Reshaping a minibinder against a universal stress protein

The target was a universal stress protein from Salinimicrobium, or possibly one domain of it. Its site combined the edge of a beta strand with a neighbouring helix, offering backbone hydrogen bonds and a hydrophobic patch bordered by charged residues.

Target sequence: MKKILVAINIEKNADRLIAKAEEIAQAFGSKIWILHVSEPDPDDYLGLEAGPQYAQDKRVENRKKEGELVKRMAENLRQKNIEAEAVQLKGSTVKMIKKEVQNINADLLIAGHHKKNFFYDMFVGSIKQELIDDLDVPVLLVPVKHRS

Starting binder, 67 residues: PLIELLSKNGRRLIIGEPVHDPEAIWIVKRTKIGNRVREIRINAAGISAREAVEIYFDAEKELDKLD

Structure prediction before any mutation:
């Protein structure tokens, strides 16, 4: 257990997921990659210009702020003597998670799940269970809080 | 924790009973090999994430003995 990928949603589950990654990293001497996947631009998805210019400028500014937050989260871990890196990707959440799992050769993925589906049907936040079936690594599923 | 091994044509190992605890932590790995499915699910109710990982490795080792 040397390489841990943590797929976060900055507004919903980052603190809880990072705490679990920290616990495991302290026990096993692991390196942590904190991954945030931002939404694709409408232009990328539709192949045409979409939305007003101020909406496009807002998305760029939000993505920059989110990247800075992820970098700070990794730095906080490094201050605790835990190797950590921040990763920000743009695209489909599940596709980018699969790509990053393979890119770093992760040993564990940590992701959130929705509490209503704690039965034995899993939801990983916005991630469908059928898409987890394609991952060849264990996934630690941590319950996310219902947002206010 | 309850350990359960499922059919010869599909395998699921479930450690821990299904619980109604909304704070439950799961560790899961699912592998498809041809038309067979191998799945490990650990309900980590009442244990730490570290303990869940250790149980996962023990479960994977036991299933490797069966394959």

The binder's third strand paired with the target's edge, with backbone hydrogen bonds from binder Trp26 and Val28 to target Leu141 and Val139. The binder's helix lay across target Ile24, Ala27 and Phe28. Each round made one or two swaps in the parent, meaning the best design so far, and was judged against it. All structures and outcomes here were computed from models of the interface, not measured.

Round 1 put asparagine in place of binder Glu23, and predicted binding was unchanged. In the loop before the pairing strand, the glutamate had formed a salt bridge with target Arg16, whereas the neutral asparagine only grazed target Pro143. The bridge apparently added little, as is common for charge pairs near water. The parent kept its glutamate.

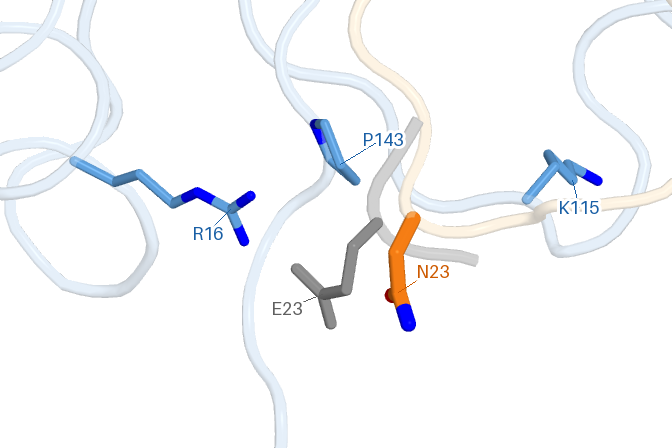
Asparagine (orange) in place of binder Glu23 (gray), with target Arg16, Lys115 and Pro143 in blue. Here and below, any dashes link polar atoms that lie close in one sampled model; only those that persist from model to model count as bonds in the text.

Round 2 combined glutamate in place of binder Trp26 with phenylalanine in place of Tyr56, and the design was predicted to bind more tightly. The tryptophan had rested on target Leu141. Glutamate gave up that packing but kept the backbone hydrogen bond and added a salt bridge to target Lys128. On the binder's helix, phenylalanine lay against target Pro138 as tyrosine had. The new charge pair or the removal of a hydroxyl near a nonpolar ring could have helped, and both swaps entered the new parent.

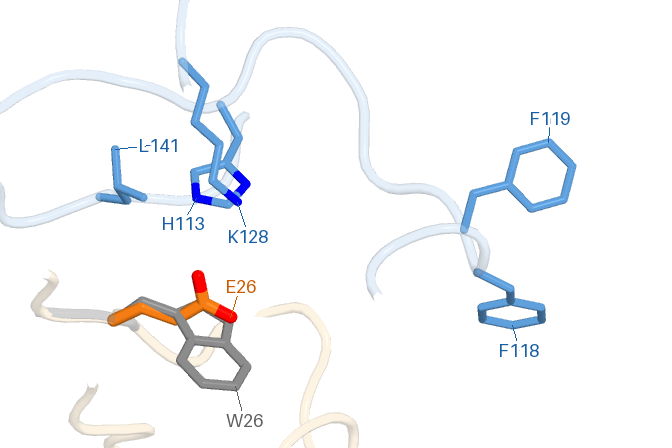
Glutamate in place of binder Trp26, with target His113, Phe118, Phe119, Lys128 and Leu141.

In round 3, valine in place of binder Thr31 was predicted to be harmful. This strand threonine had brushed target Asp136, while valine made no lasting contact. The two are similar in shape, so a hydroxyl may suit the acidic neighbour better than a methyl, although so faint a contact explains little. Threonine stayed.

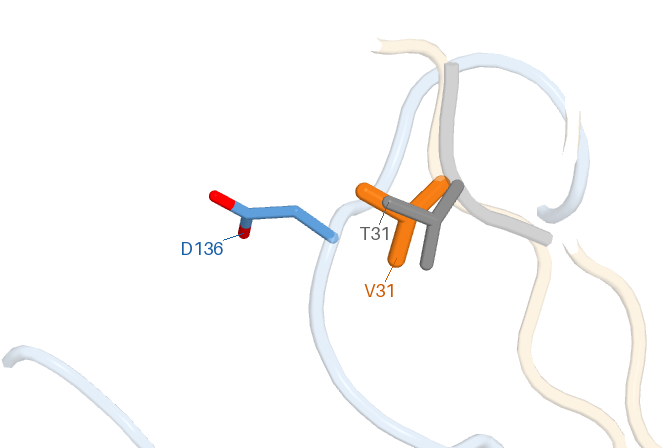
Valine in place of binder Thr31, with target Asp136.

Round 4 tried phenylalanine in place of binder Ile27 and gave a much poorer predicted binder. From the pairing strand, isoleucine had leaned on target Leu140. The ring reached target Leu108 and Pro138 as well, and binder Glu26 and Val53 gained packing against target Leu141 and Met1, respectively. Touching more of the target did not mean fitting it better, perhaps because the ring crowded the space beside the paired strands. The swap was dropped.

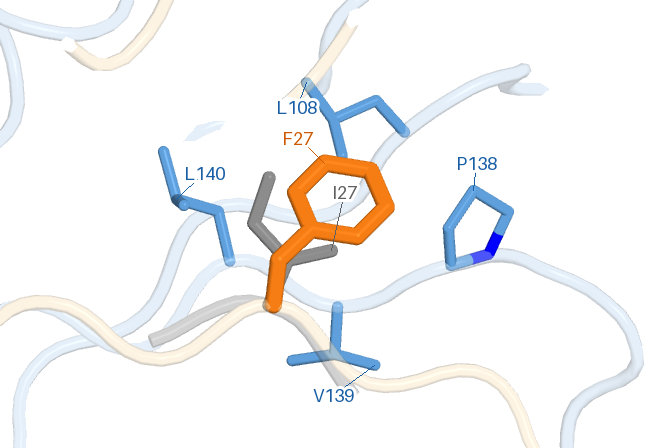
Phenylalanine in place of binder Ile27, with target Leu108, Pro138, Val139 and Leu140.

With isoleucine in place of binder Arg41 in round 5, predicted binding was greatly reduced. The arginine, on the fourth strand, had no steady hold on the target in this parent, yet the variant could not be placed on the target with confidence. The contacts do not explain this result. Arginine, which may have mattered to the binder's own fold, was retained.

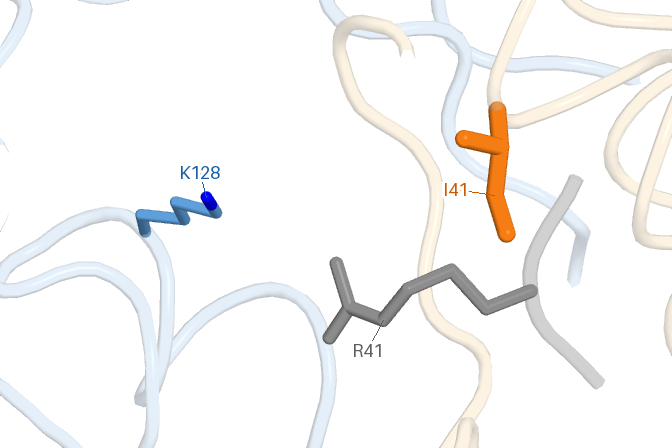
Isoleucine in place of binder Arg41, laid onto the parent's pose, with target Lys128.

Round 6 put lysine in place of binder Arg30, a swap predicted to be harmless. Both residues stretched from the strand along target Ile132 and formed a salt bridge with target Asp133. A long carbon chain ending in a positive charge seemed sufficient here. With nothing gained, the parent stood.

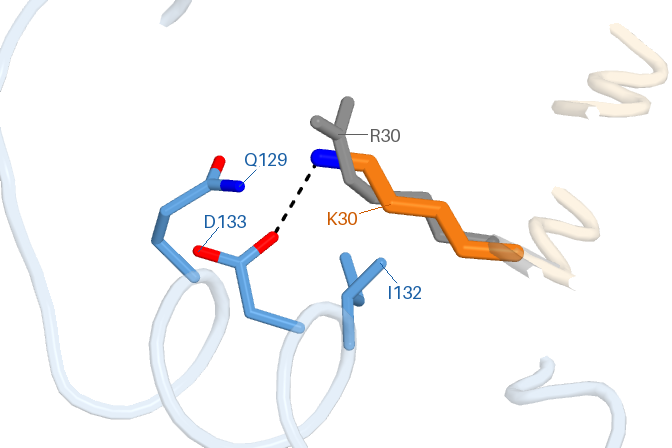
Lysine in place of binder Arg30, with target Gln129, Ile132 and Asp133.

Round 7 brought leucine in place of binder Lys29 and tryptophan in place of Val53, and the variant was predicted to bind far more weakly. The strand lysine had run along target Asp136, Val137 and Pro138, and the helix valine had nestled against target Ile24 and Phe28. No reliable bound arrangement emerged afterwards. Tryptophan may have been too large for the valine's space, or leucine a poor substitute for a flexible, charged chain. Neither was kept.

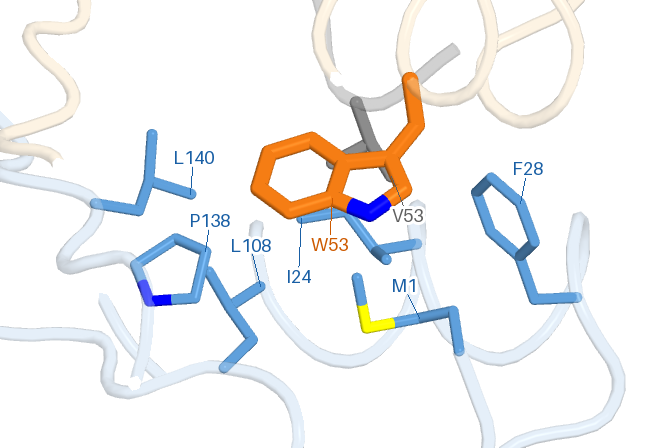
Tryptophan in place of binder Val53, with target Met1, Ile24, Phe28, Leu108, Pro138 and Leu140.

In round 8, isoleucine in place of binder Val28 and glutamate in place of Ala49 reduced predicted binding. Isoleucine preserved the valine's packing against target Ile132 and backbone bond to target Val139. On the binder's helix, glutamate formed a salt bridge with target Lys20 and touched Leu140, but lost the alanine's contact with target Ile24 and its backbone bond to target Glu23, whose negative charge now lay close by. Binder Ser48 also lost its hydrogen bond to that residue, and binder Ile25 came off target Leu140 and Val142. Bulk and repulsion at position 49 seemed the likelier cause, though the swaps were not separated. Both were discarded.

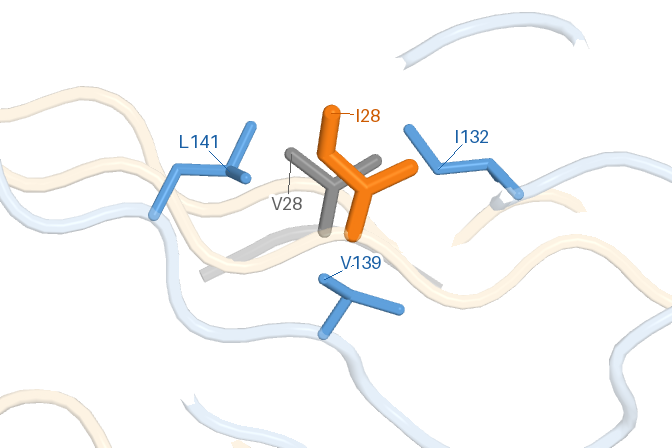
Isoleucine in place of binder Val28, with target Ile132, Val139 and Leu141.

Round 9 paired lysine in place of binder Arg30 with asparagine in place of Thr31, making a far poorer predicted binder. Lysine again held target Ile132 and Asp133, but asparagine lost the light touch on target Asp136, and the binder shifted on the target. Since lysine alone had been tolerated, suspicion fell on asparagine or the combination. Taken with round 3, this suggested that position 31 benefited from both threonine's hydroxyl and its strand-favouring branched shape. The parent was left as it was.

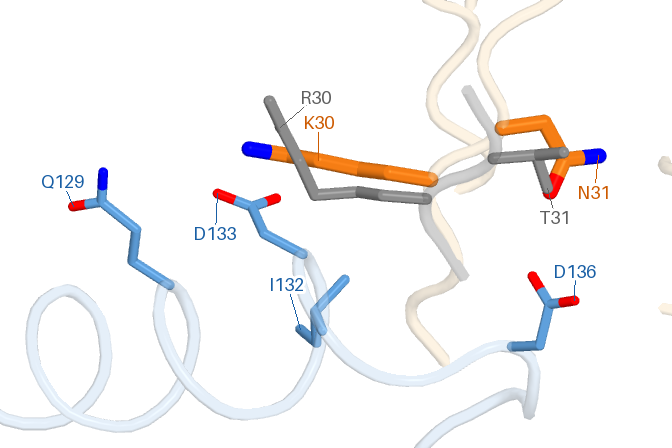
Lysine in place of binder Arg30 and asparagine in place of Thr31, with target Gln129, Ile132, Asp133 and Asp136.

Glycine in place of binder Ala49 and aspartate in place of Glu54, in round 10, were together predicted to be harmful. Glycine kept the backbone bond to target Glu23 but had no methyl to set against target Lys20 and Ile24. Target Glu23 also lost its hydrogen bond from binder Ser48 and its packing with binder Arg50. Either acid at position 54 only skimmed target Phe28, so the lost packing and glycine's tendency to loosen helices offered the more plausible explanation. Neither swap went forward.

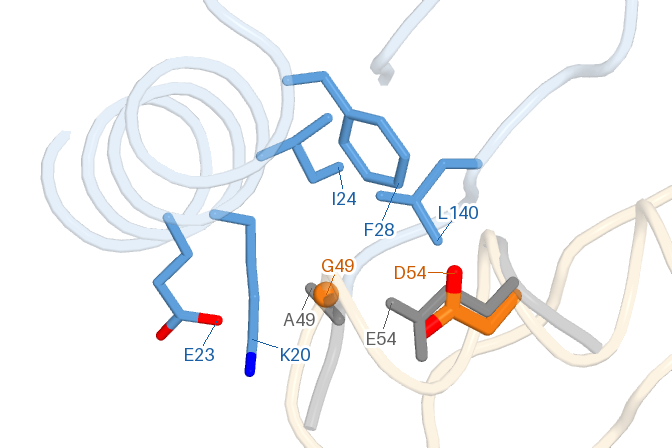
Glycine in place of binder Ala49 and aspartate in place of Glu54, with target Lys20, Glu23, Ile24 and Phe28.

Round 11 placed leucine in place of binder Ile25 and left predicted binding about the same. From the loop entering the strand, leucine covered target Leu140 and Val142 as isoleucine had, and also met target Lys20. This patch seemed to accept either hydrophobic shape. Isoleucine remained.

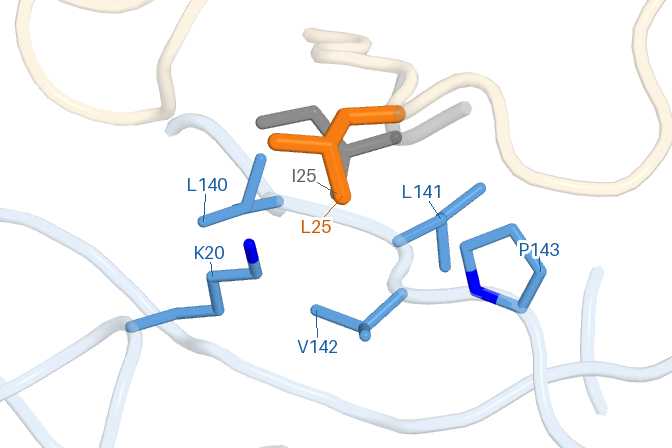
Leucine in place of binder Ile25, with target Lys20, Leu140 and Val142.

Round 12 introduced arginine in place of binder Glu26 and asparagine in place of Ile27, and predicted binding was sharply reduced. In the parent, these strand residues had supplied the salt bridge to target Lys128, a backbone bond to target Leu141 and packing against target Leu140. The variant's position on the target was uncertain. Arginine could have repelled the lysine, and polar asparagine was probably a poor partner for leucine, but their shares of the loss were unknown. Both were rejected.

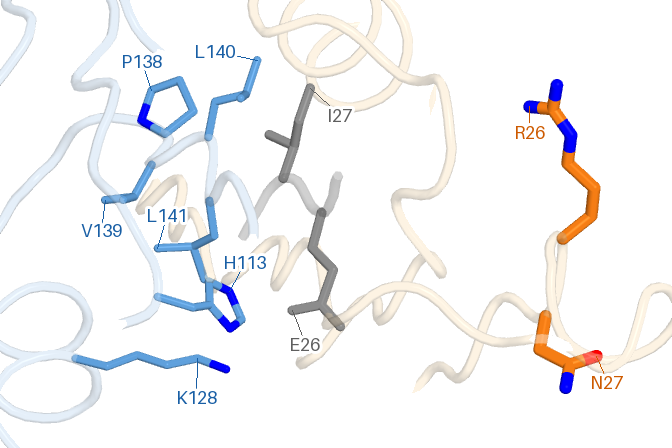
Arginine in place of binder Glu26 and asparagine in place of Ile27, laid onto the parent's pose, with target Lys128, Leu140 and Leu141.

In round 13, isoleucine in place of binder Glu26 was predicted to be harmless. The salt bridge to target Lys128 disappeared, while the backbone bond to target Leu141 survived. The bridge therefore looked dispensable, or else isoleucine's preference for strands made up for it. Glutamate stayed in the parent.

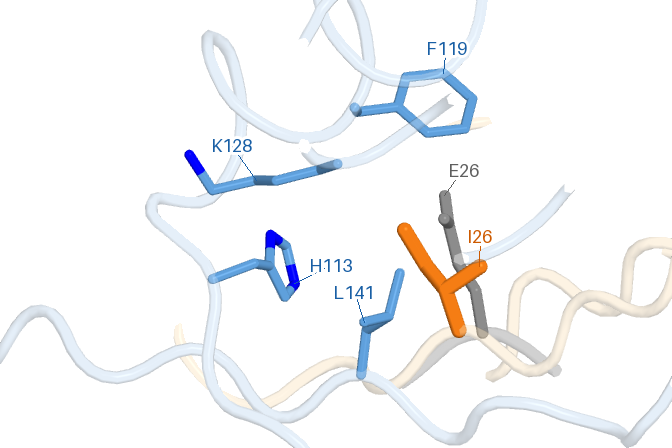
Isoleucine in place of binder Glu26, with target His113, Phe119, Lys128 and Leu141.

Round 14 tested lysine in place of binder Arg50, with predicted binding essentially unchanged. This helix position still touched target Ala27 and kept its backbone bond to target Glu23, though it no longer packed against that glutamate. A bond made by the main chain can outlast a change of side chain, which may explain the tolerance. The swap was not adopted.

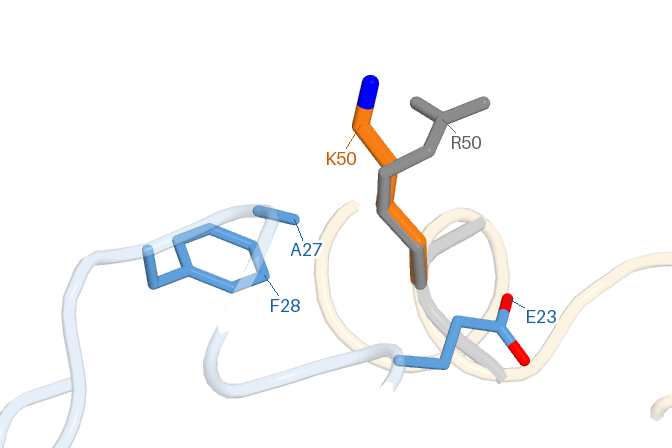
Lysine in place of binder Arg50, with target Glu23, Ala27 and Phe28.

With tryptophan in place of binder Glu26 and threonine in place of Ser48, the design in round 15 was predicted to bind more weakly. Tryptophan kept the backbone pairing and traded the bridge to target Lys128 for packing against target Leu141, while binder Ala24 gained a backbone bond to target His113. In the loop before the binder's helix, threonine bonded to target Glu23 just as serine had. The loss was consistent with undoing part of round 2, but threonine's extra methyl might also have contributed. Both swaps were set aside.

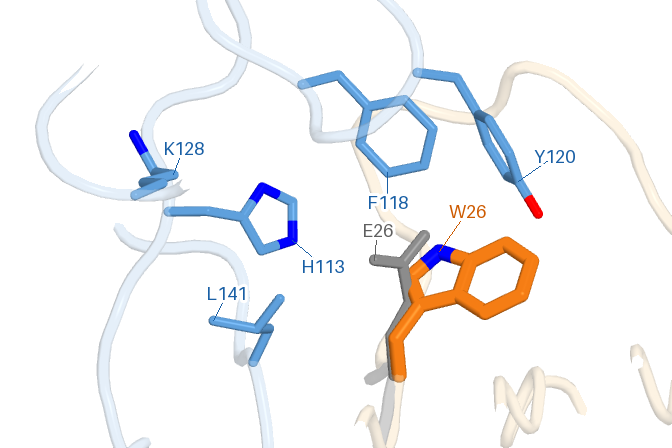
Tryptophan in place of binder Glu26, with target His113, Phe118, Tyr120, Lys128 and Leu141.

Round 16 put tryptophan in place of binder Phe57 and produced a better predicted binder. From the helix, phenylalanine had packed only against target Met1, whereas the larger ring spanned both Met1 and Phe28. Binder Ile25, Lys32 and Arg50 also gained packing against target Lys20, Asp133 and Phe28, respectively. This end of the hydrophobic patch apparently had room for a broader aromatic surface. The variant became the parent.

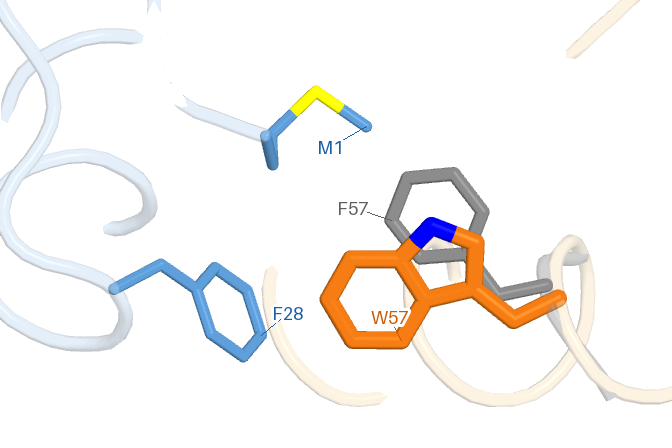
Tryptophan in place of binder Phe57, with target Met1 and Phe28.

Round 17 combined glutamate in place of binder Pro22 with aspartate in place of binder Glu23, and predicted binding was reduced. Loop position 22 made only glancing contacts, with target Lys115 and Pro143 before and Pro143 and Lys145 after. The shorter aspartate kept a salt bridge to target Lys145 but lost the one to target Arg16, and binder Thr31 lost a hydrogen bond to target Asp136. Because giving up Arg16 had cost little in round 1, the loss of proline's rigidity may have mattered too. The parent kept both its residues.

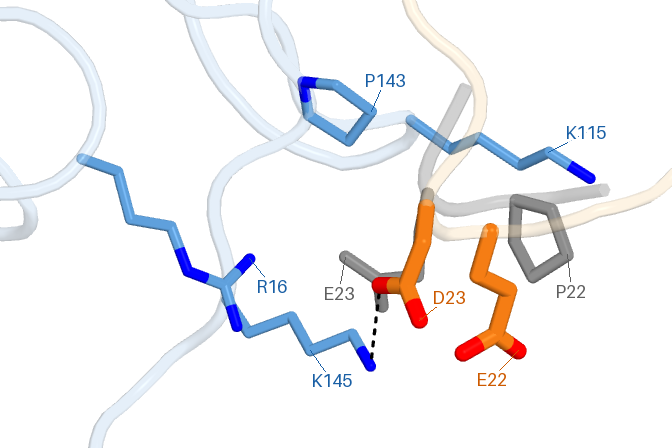
Glutamate in place of binder Pro22 and aspartate in place of binder Glu23, with target Arg16, Lys115, Pro143 and Lys145.

Round 18 returned to isoleucine in place of binder Glu26, and the swap was predicted to be harmful. Glutamate had no salt bridge in this parent, so a broken charge pair could not be the reason. Isoleucine kept the backbone bond to target Leu141 and added contact with target Tyr120, but binder Ile25, Lys32 and Val53 lost packing against target Lys20, Asp133 and Met1, respectively. A swap tolerated in one parent seemed to unsettle the wider fit of another, and it was dropped.

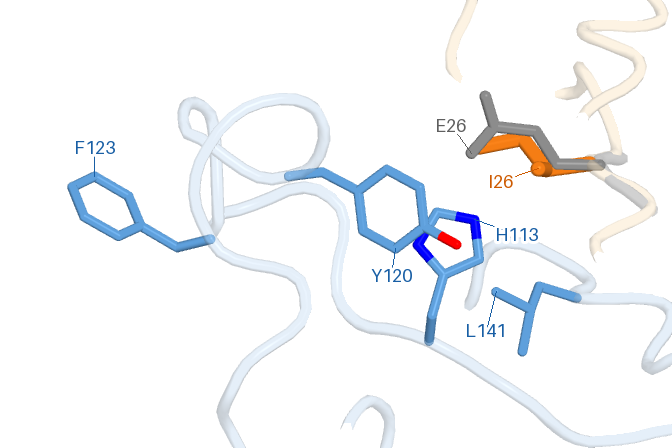
Isoleucine in place of binder Glu26, with target His113, Tyr120, Phe123 and Leu141.

The best design came from round 16 and carried glutamate in place of Trp26, phenylalanine in place of Tyr56 and tryptophan in place of Phe57. It was predicted to bind far more tightly than the starting binder, with a confidently modelled interface.

Final binder: PLIELLSKNGRRLIIGEPVHDPEAIEIVKRTKIGNRVREIRINAAGISAREAVEIFWDAEKELDKLD

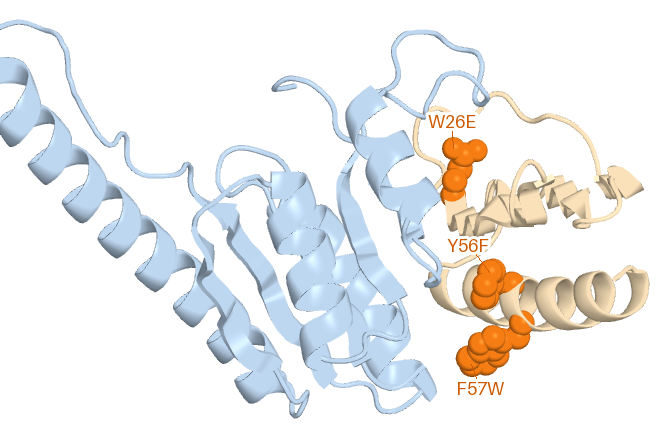
The whole final complex, with the target pale blue, the binder pale orange and the side chains that differ from the start as orange spheres.

For this target, the predictions favoured a binder strand paired through positions 26 and 28 with the backbone of target Leu141 and Val139. Glutamate was the most dependable residue at 26, even without a lasting salt bridge. Beside it, medium-sized aliphatic side chains covered target Leu140, with isoleucine or leucine at 25 and isoleucine at 27. Further along, the acidic target Asp133 and Asp136 were met by lysines at binder positions 29 and 32, arginine or lysine at 30, and threonine at 31.

Around the binder's helix, the predictions favoured Ser48 and the backbone of positions 49 and 50 bonding to target Glu23, with compact Ala49 and Val53 against target Ile24. Aromatic rings belonged further along, with binder Phe56 on target Pro138 and Trp57 across target Met1 and Phe28, the only gain traced to a single swap. The predictions argued against phenylalanine at 27, valine at 31 and isoleucine at 41. Less certainly, because these came in pairs, they also argued against asparagine at 27 or 31, glutamate or glycine at 49, tryptophan at 53 and the removal of binder Pro22.